Engineer: The target is a DUF4258 domain-containing protein from Gammaproteobacteria, with this sequence: MRPDCSSVIFSGHAVTRMFERSITKEEVMKAVALGEVIRFYPDDRPHPSYLMLWKGQGRVLHVVLARDEGTGACYIITVYQPSLEIWDSDYRNRRK

The starting antibody Fv is: VH: QVQLVQSGAEVKKPGSSVKVSCKASGYDFTYDLHHWVRQAPGQGLEWIGVIDPFRDKTAYNQKFKGRATITADKSTSTAYMELSSLRSEDTAVYYCARTEDPRDQYVDNNLVWGQGTLVTVSS VL: QIQLTQSPSSLSASVGDRVTITCSASSSVISMYWYQQKPGKAPKAWIYKTSKLASGVPSRFSGSGSGTDYTLTISSLQPEDFATYYCQQNDGYTLTFGGGTKVEIK

The predicted pose of the binder on its target:
Amino acid sequence: MRPDCSSVIFSGHAVTRMFERSITKEEVMKAVALGEVIRFYPDDRPHPSYLMLWKGQGRVLHVVLARDEGTGACYIITVYQPSLEIWDSDYRNRRK
Amino acid sequence: QVQLVQSGAEVKKPGSSVKVSCKASGYDFTYDLHHWVRQAPGQGLEWIGVIDPFRDKTAYNQKFKGRATITADKSTSTAYMELSSLRSEDTAVYYCARTEDPRDQYVDNNLVWGQGTLVTVSS
Amino acid sequence: QIQLTQSPSSLSASVGDRVTITCSASSSVISMYWYQQKPGKAPKAWIYKTSKLASGVPSRFSGSGSGTDYTLTISSLQPEDFATYYCQQNDGYTLTFGGGTKVEIK
């Protein structure tokens, strides 16, 4: 289930969100490498998509990425710090 | 600033096809959704379909499946909608509209609208 | 597929009146969006995420609702509010619009 990313490509959209949200490339790379897959979308085309959760260094991140299964390249679509207004205390499920 | 600029008005005969373009600027075209919506004179808004250029995915209102074809050119940041077998009932203003990625919890998901393209189908 | 039913389809009201427009979904939705359209113009974002006003929208407008039932309210109708209002929801890839409510000044 974990994406095995041989390379990581940041979309222009993701770079914009990172700037607006003060999220560094280093943090995103850690989330991709060490994070937990909390959602998997195997039917997304052309590439399966993943929602990654990472908790570290006083931060909690959600990273949305798509992995090209042919090359192993992972495309970062967006990244944000999940809020407890929307997510449960474990940041894995939306509040009801 | 996010802008969508559509091609000009067209007059078409029944049975022909029309292809409307929508050029985007001010955002990363590849990673957003691009919808087509029409409005016949005096009528409400009717969704035709959508393209997701990054995921290379389209979806259509069942009413238009088989007649509408939505495409995108990432290199020019332009979406297209082609409607075939035109009838007088297809006379409408055709809008393109954009939403952001629905999996980002912080996006507003407001539609950003193009200016509209009048397509008139008459004999 | 979710259907949105707006009510009323049209109304006439006087300047200063309180106006309420409803939008009912055939099944529960997470939030509702509202657009104002004047003749000959593209629709404009008016209310997003149920209750948030788009930039430049006067504070006399408000939105509320949850589940299947949503409203747009104008607390004191002004002449410039003469327009058609549409509710809209999206389901990931699909859009659904209500039939519209035409607001006319009496």
């Amino acid at each position: 289930m974990r994406p095995d990313c041989s390379s990581v490509i940041f979309s222009g959209h993701a770079v914009t969100r990172m700037f607006e949200r003060s999220i560094t490339k280093e943090e995103v790379m850690k989330a991709v490498a060490l994070g937990e897959v909390i959602r998997f979308y195997p039917d997304d085309r052309p590439h399966p998509s993943y929602l990654m959760l990472w908790k570290g260094q006083g931060r909690v991140l959600h990273v949305v990425l798509a992995r090209d299964e042919g090359t192993g390249a992972c495309y970062i679509i967006t990244v944000y710090q999940p809020s407890l207004e929307i997510w449960d205390s474990d940041y894995r499920n939306r509040r009801k | 600033q996010v802008q969508l600029v559509q091609s000009g008005a067209e007059v078409k005969k029944p049975g022909s096809s029309v292809k409307v373009s929508c050029k985007a600027s001010g955002y990363d075209f590849t990673y957003d959704l691009h919808h087509w919506v029409r409005q016949a004179p005096g009528q409400g808004l009717e969704w035709i379909g959508v393209i997701d250029p990054f995921r290379d995915k389209t979806a259509y209102n069942q009413k238009f499946k088989g007649r509408a074809t939505i495409t995108a050119d990432k290199s020019t940041s332009t979406a297209y909608m082609e409607l075939s077998s035109l009838r007088s009932e297809d006379t409408a203003v055709y809008y393109c509209a954009r939403t952001e990625d629905p999996r980002d919890q912080y996006v507003d998901n407001n539609l950003v609208w193009g200016q509209g393209t009048l397509v008139t189908v008459s004999s | 597929q979710i259907q949105l039913t707006q009510s009323p389809s049209s109304l006439s009201a006087s300047v200063g009146d309180r106006v309420t427009i409803t939008c009912s979904a055939s099944s529960s939705v997470i939030s509702m969006y509202w657009y104002q359209q004047k003749p000959g113009k593209a629709p404009k974002a008016w209310i997003y995420k149920t209750s948030k006003l788009a930039s430049g929208v006067p504070s006399r407008f408000s939105g509320s609702g949850s589940g299947t039932d949503y409203t747009l309210t104008i607390s004191s109708l002004q002449p410039e509010d003469f327009a058609t209002y549409y509710c809209q929801q999206n389901d990931g890839y699909t859009l659904t619009f209500g039939g519209g409510t035409k607001v006319e000044i009496k």

Analyst: Every structure and outcome here is a computed prediction, with no laboratory measurement behind it.

Engineer: What's the likely effect of H:Y31T/H:F54I, numbering each chain sequentially, with H: for heavy, L: for light and no prefix for the target?

Analyst: The starting antibody has no reliable placement on the target, so neither aromatic residue has known contacts. The likely effect is a loss in predicted binding. The variant can't be placed either, which leaves the loss unexplained. The start remains the parent sequence.

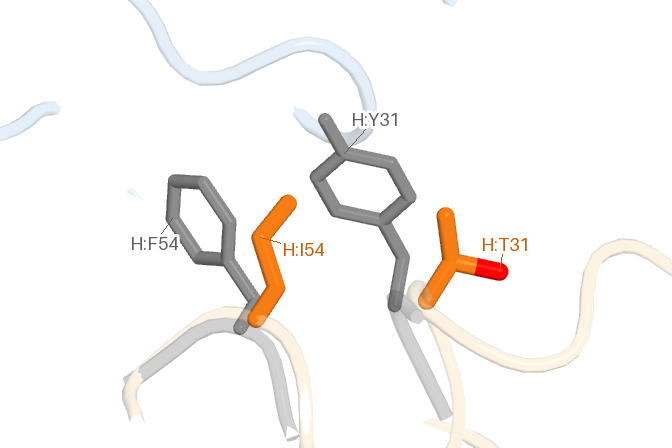
H:Y31T/H:F54I, with the old binder laid onto the new pose, old side chains gray and new ones orange; target residues, blue in close-ups, are too distant to draw here. In every panel, a dashed line is a polar contact in that particular model; some don't hold up in repeat predictions, and the text doesn't count them.

Engineer: Does H:F54Y/H:Q105E reduce binding to the target?

Analyst: Neither old residue has contacts to go on, but no, it increases predicted binding. A definite pose emerges, with H:Y54 against P46 and I77, while H:E105 rests on Y80 and W87 and forms a salt bridge with R94. The new charge pair may help anchor CDR-H3, though the two changes can't be credited separately. This becomes the parent sequence.

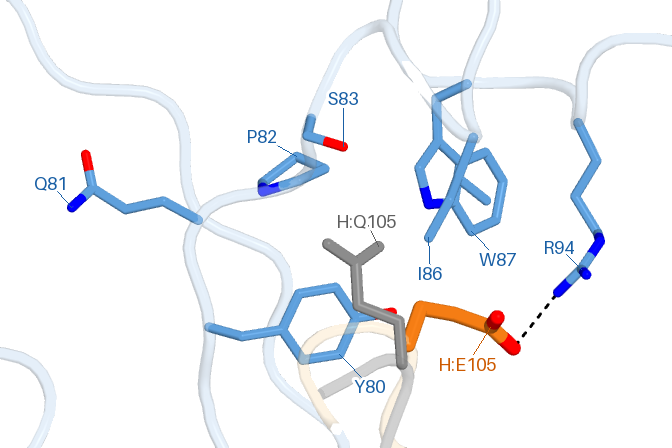
H:Q105E among target residues including Y80, I86, W87 and R94.

Engineer: H:R103 lies against Y41 and V64 and pairs with D44. What would you expect if H:R103W were tested?

Analyst: Expect much weaker binding. The model no longer settles on a pose. Tryptophan offers plenty of packing surface but no positive charge for D44, which probably matters here. H:R103 stays.

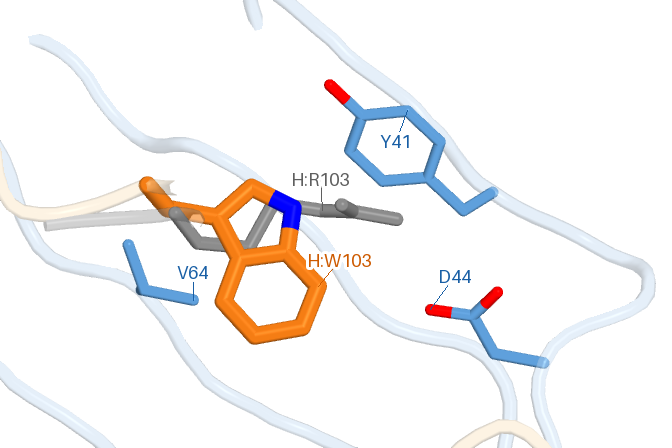
H:R103W with target residues Y41, D44 and V64.

Engineer: In CDR-H1, H:D32 only grazes H13 and R17. How does H:D32H change affinity?

Analyst: It probably raises it, according to the prediction. H:H32 makes a hydrogen bond to R17, and H:R98 no longer sits close to that same target arginine. A neutral histidine can accept a hydrogen bond from arginine, so the gain may reflect both a better polar contact and less repulsion between positive charges. H:D32H joins the parent sequence.

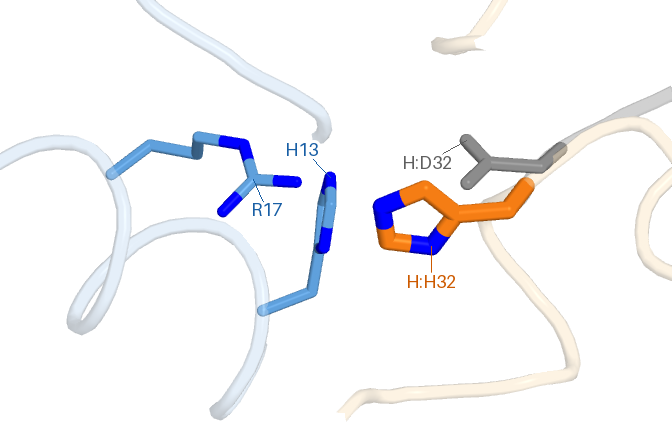
H:D32H with target residues H13 and R17.

Engineer: H:Y31 rests on H13 and I77, and H:Y106 on R21 and Y80. What's the likely effect of H:Y31R/H:Y106H?

Analyst: Likely a large loss in modelled binding, with no dependable pose left. Arginine may be a poor substitute for a ring beside hydrophobic I77, but with two tyrosines replaced together, the cause is uncertain. Neither change is kept.

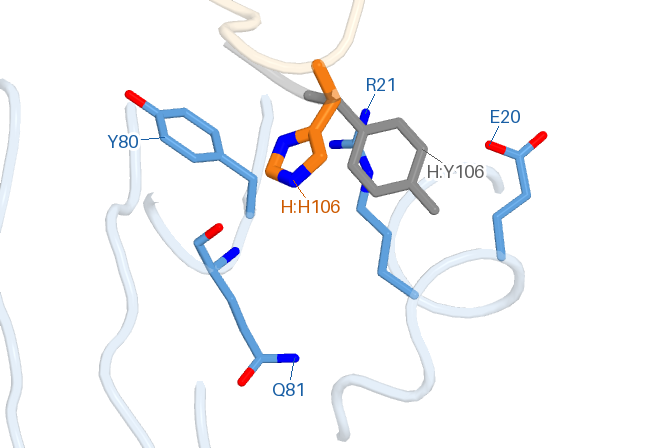
H:Y106H with target residues E20, R21, Y80 and Q81.

Engineer: Does H:Y31G alone, removing the side chain that meets H13 and I77, reduce binding?

Analyst: Yes, it sharply reduces predicted binding, and the antibody's placement becomes uncertain. This single change shows that the position matters in its own right. Glycine presumably gives up the ring's packing and may also loosen the loop. The parent sequence keeps its tyrosine.

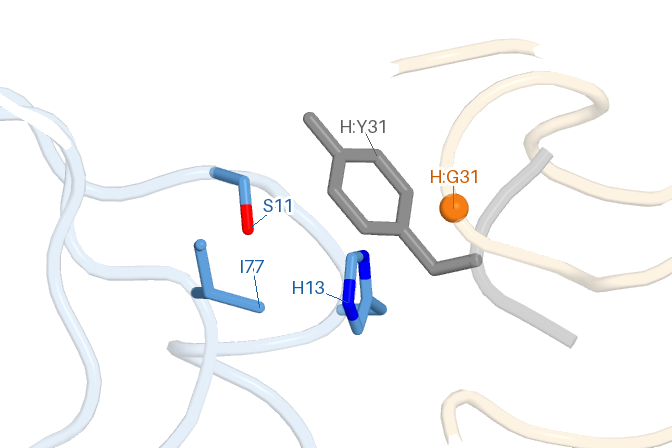
H:Y31G with target residues S11, H13 and I77.

Engineer: What would you expect from H:Y31N/H:E105M?

Analyst: H:Y31 covers H13 and I77, while H:E105 lies along Y80 and W87 and pairs with R94. Expect far weaker binding. No trustworthy pose remains to inspect. Asparagine lacks the broad ring and methionine lacks the charge, so either or both could be responsible. The parent sequence stands.

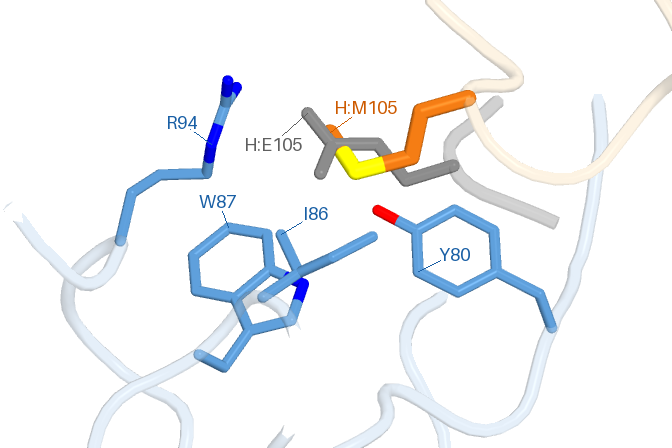
H:E105M with target residues Y80, I86, W87 and R94.

Engineer: H:Y106 leans on R21 and Y80, whereas L:S31 has no consistent target contact. How does H:Y106G/L:S31F change affinity?

Analyst: It is predicted to raise it. H:G106 only brushes R21 and Y80, but L:F31 now packs against E85 and I86, bringing CDR-L1 into the interface. The phenyl ring may bury useful nonpolar surface, and glycine may let CDR-H3 settle more comfortably. Their contributions aren't separated, and both enter the parent sequence.

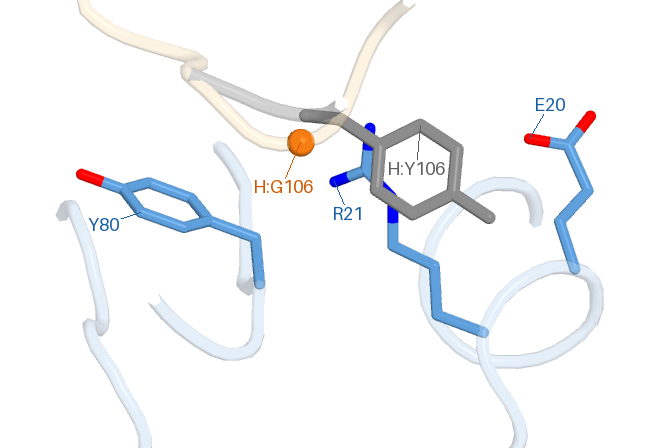
H:Y106G with target residues E20, R21 and Y80.

Engineer: What's the likely effect of H:D28L/H:D104Y?

Analyst: H:D28 hardly reaches H13, but H:D104 forms salt bridges with R17 and R21, and both hydrogen-bonds to and packs against T78. The prediction is a large loss in binding. The antibody adopts a different pose, with H:L28 on S11 and I77, and H:Y104 on V64 and Y80 with a backbone hydrogen bond to R94. Losing the acid that holds both arginines is a plausible cause, though it isn't isolated. Both changes are dropped.

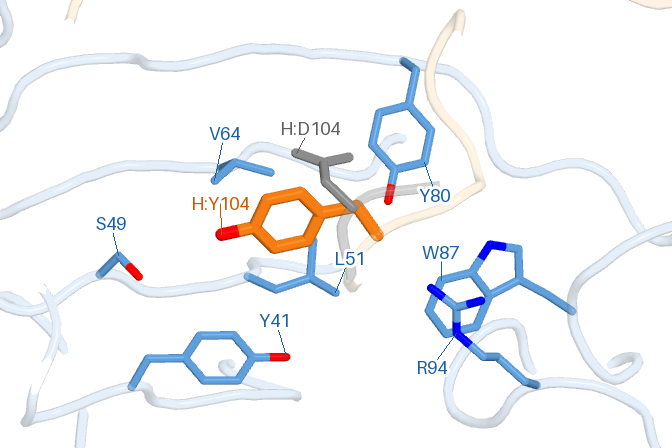
H:D104Y, with the old binder laid onto the new pose, among target residues including Y41, V64, Y80 and R94.

Engineer: Does H:D104E, which keeps the charge facing R17 and R21 beside T78, reduce binding?

Analyst: Yes, computed binding falls. H:E104 retains both salt bridges and the T78 contacts, and even adds a hydrogen bond to H13. However, neighbouring H:E105 loses a hydrogen bond it makes to W87 in the parent sequence. The extra methylene may nudge the loop, suggesting that length matters as well as charge. Aspartate stays.

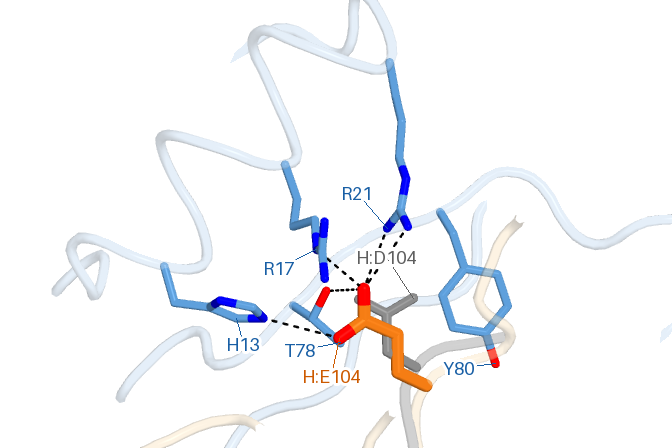
H:D104E with target residues H13, R17, R21, T78 and Y80.

Engineer: What would you expect if H:Y31E put an acid in place of the ring on H13 and I77?

Analyst: Expect much weaker binding. H:E31 touches H13 and hydrogen-bonds to it, but no longer packs against I77, and the bond from H:H32 to R17 disappears. A new polar contact apparently can't make up for the aromatic packing, consistent with the other replacements here. The change isn't kept.

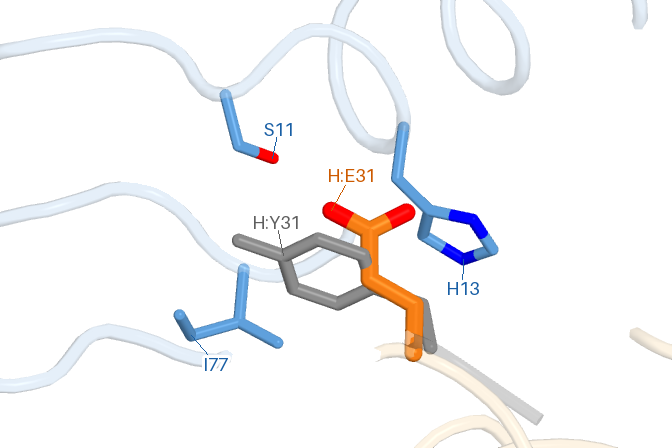
H:Y31E with target residues S11, H13 and I77.

Engineer: In CDR-H2, H:Y54 sits against P46 and I77. How does H:Y54I change affinity?

Analyst: It probably lowers it, going by the model. H:I54 only skims R45 and P46, although H:R55 gains packing against D44. Aromatic rings often fit well against proline, and the shorter, branched isoleucine seems unable to span P46 and I77. H:Y54 remains.

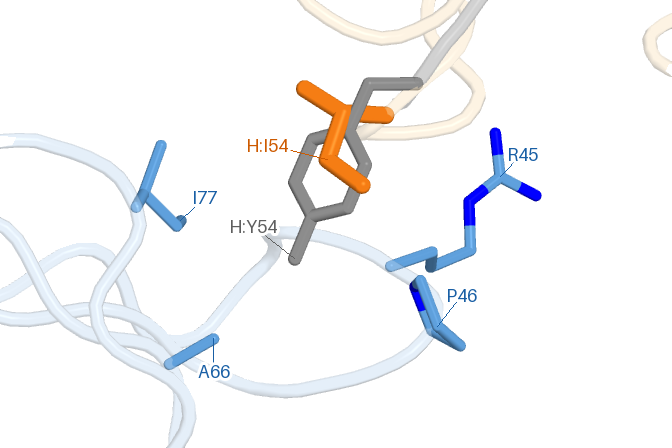
H:Y54I with target residues R45, P46, A66 and I77.

Engineer: H:R103 still contacts Y41, V64 and D44, while H:N109 has no regular target partner. What's the likely effect of H:R103W/H:N109D?

Analyst: Likely a large loss in predicted binding. H:W103 lies on V64 and I77, without the Y41 packing or D44 salt bridge, and H:D109 finds no steady partner either. H:R55 picks up packing against D44, evidently too little to compensate. The result echoes H:R103W alone, and the parent sequence is unchanged.

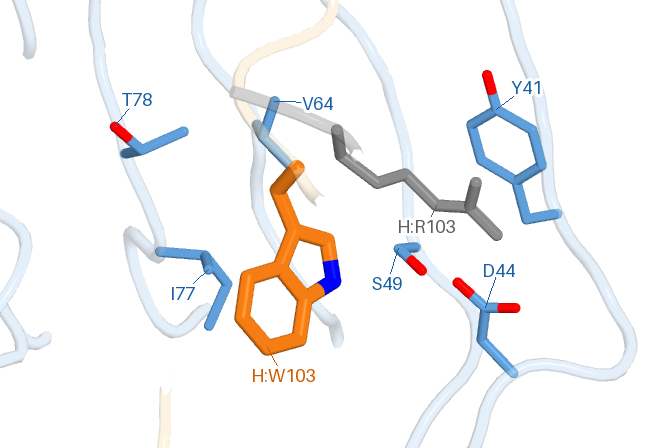
H:R103W among target residues including Y41, D44, V64 and I77.

Engineer: H:D101 makes only glancing contact with I77. Does H:D101V reduce binding?

Analyst: Yes, predicted binding drops steeply, and the pose is no longer reliable. So faint a contact doesn't explain that. The aspartate might support the shape of CDR-H3, but this is conjecture. It stays in the parent sequence.

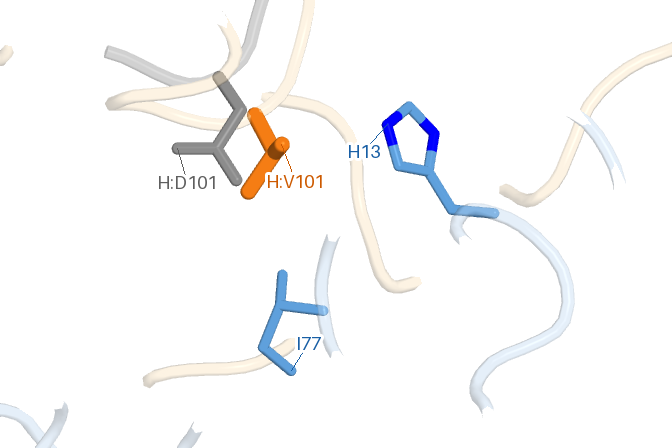
H:D101V with target residues H13 and I77.

Engineer: H:R55 forms a salt bridge with D44. What would you expect if H:R55D were applied?

Analyst: Expect far weaker binding. H:D55 just grazes R45. Beyond that, H:R103 loses both its Y41 packing and its own bridge to D44, and H:H32 loses its bond to R17. Placing an acid near D44 probably creates repulsion that disturbs the wider interface. The arginine is retained.

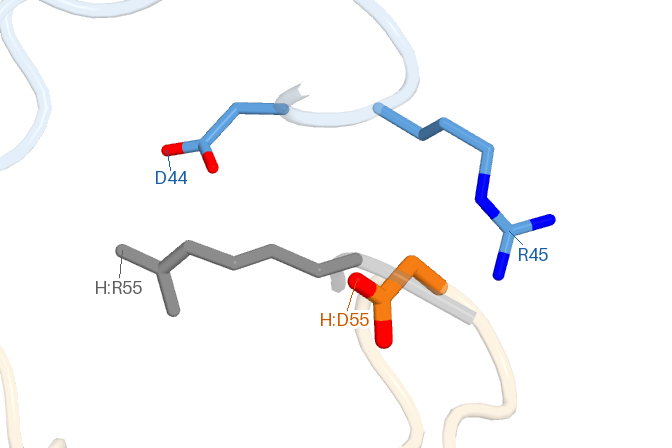
H:R55D with target residues D44 and R45.

Engineer: How does H:R103E/H:V107Y change affinity?

Analyst: H:R103 pairs with D44 while resting on Y41 and V64, and H:V107 lightly touches R17 and R21. Modelled affinity falls a long way. H:E103 still packs against Y41 and V64, adding a hydrogen bond to Y41 and a backbone one to Y80, but the D44 bridge is gone. H:Y107 scarcely meets R21, and H:E105 loses its packing against W87. The charge reversal is a reasonable suspect, though H:V107Y may contribute. Neither is carried forward.

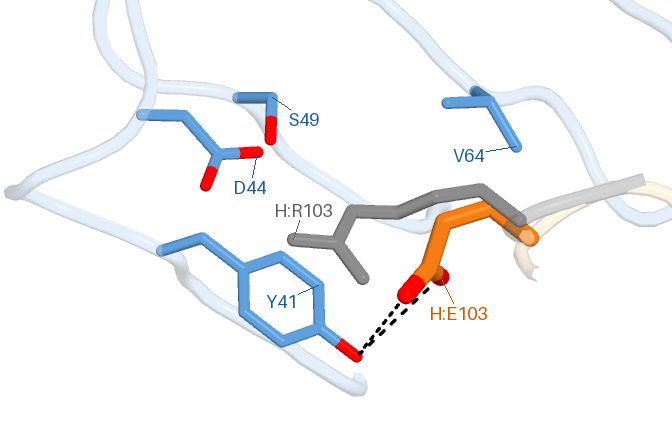
H:R103E with target residues Y41, D44, S49 and V64.

Engineer: What's the likely effect of H:R103W/H:E105F?

Analyst: H:R103 has those same partners, Y41, V64 and D44. H:E105 packs against Y80, I86 and W87, hydrogen-bonds to W87 and pairs with R94. A large loss in binding is predicted. H:W103 contacts V64 and I77, and H:F105 contacts Y80, W87 and R94. Both rings find surface to cover, but that seems a poor exchange for the salt bridges. The parent sequence stays as it is.

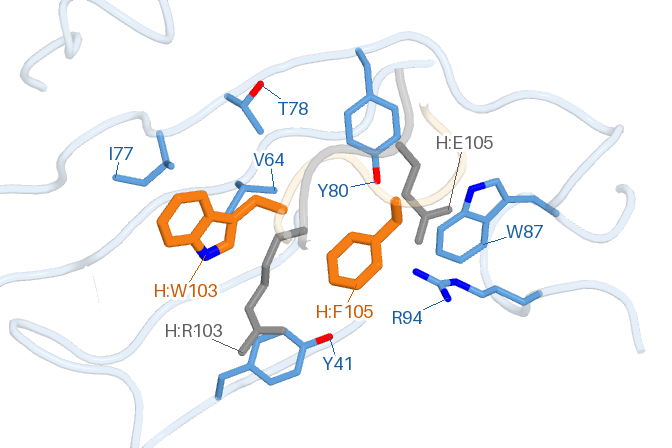
H:R103W/H:E105F among target residues including V64, I77, Y80, W87 and R94.

Engineer: Which design ranks best overall?

Analyst: The one carrying H:D32H/H:F54Y/H:Q105E/H:Y106G/L:S31F. It has a confidently modelled interface and is predicted to bind far better than the start. Its sequence is: VH: QVQLVQSGAEVKKPGSSVKVSCKASGYDFTYHLHHWVRQAPGQGLEWIGVIDPYRDKTAYNQKFKGRATITADKSTSTAYMELSSLRSEDTAVYYCARTEDPRDEGVDNNLVWGQGTLVTVSS VL: QIQLTQSPSSLSASVGDRVTITCSASSSVIFMYWYQQKPGKAPKAWIYKTSKLASGVPSRFSGSGSGTDYTLTISSLQPEDFATYYCQQNDGYTLTFGGGTKVEIK

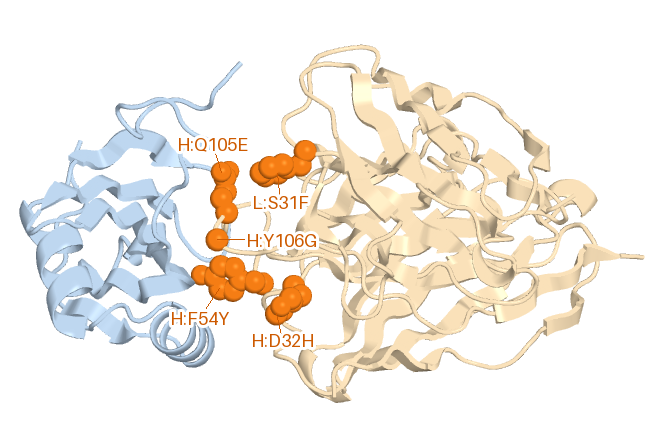
The whole final complex, with the target pale blue, the binder pale orange and side chains that differ from the start as orange spheres.

Engineer: What does this target want from a binder?

Analyst: The predictions favor matched charges first. Target R17 and R21 are met by H:D104, with H:E100 also pairing with R17, and R94 is met by H:E105. Aspartate fares better than the longer glutamate at H:104. Target D44 calls for positive partners, supplied by H:R55 and H:R103, the latter also packing against Y41 and V64.

Around those charges, they favor rings: H:Y31 on H13 and I77, H:Y54 on P46 and I77, and H:H32 hydrogen-bonding to R17. L:F31 on E85 and I86 is favored together with glycine at H:106, since those two appear only as a pair.

They argue against reversing the paired charges, trading them for hydrophobic bulk, or putting nonaromatic residues at H:31 and H:54. They also favor keeping H:D101, where valine is costly even though the aspartate hardly meets the target.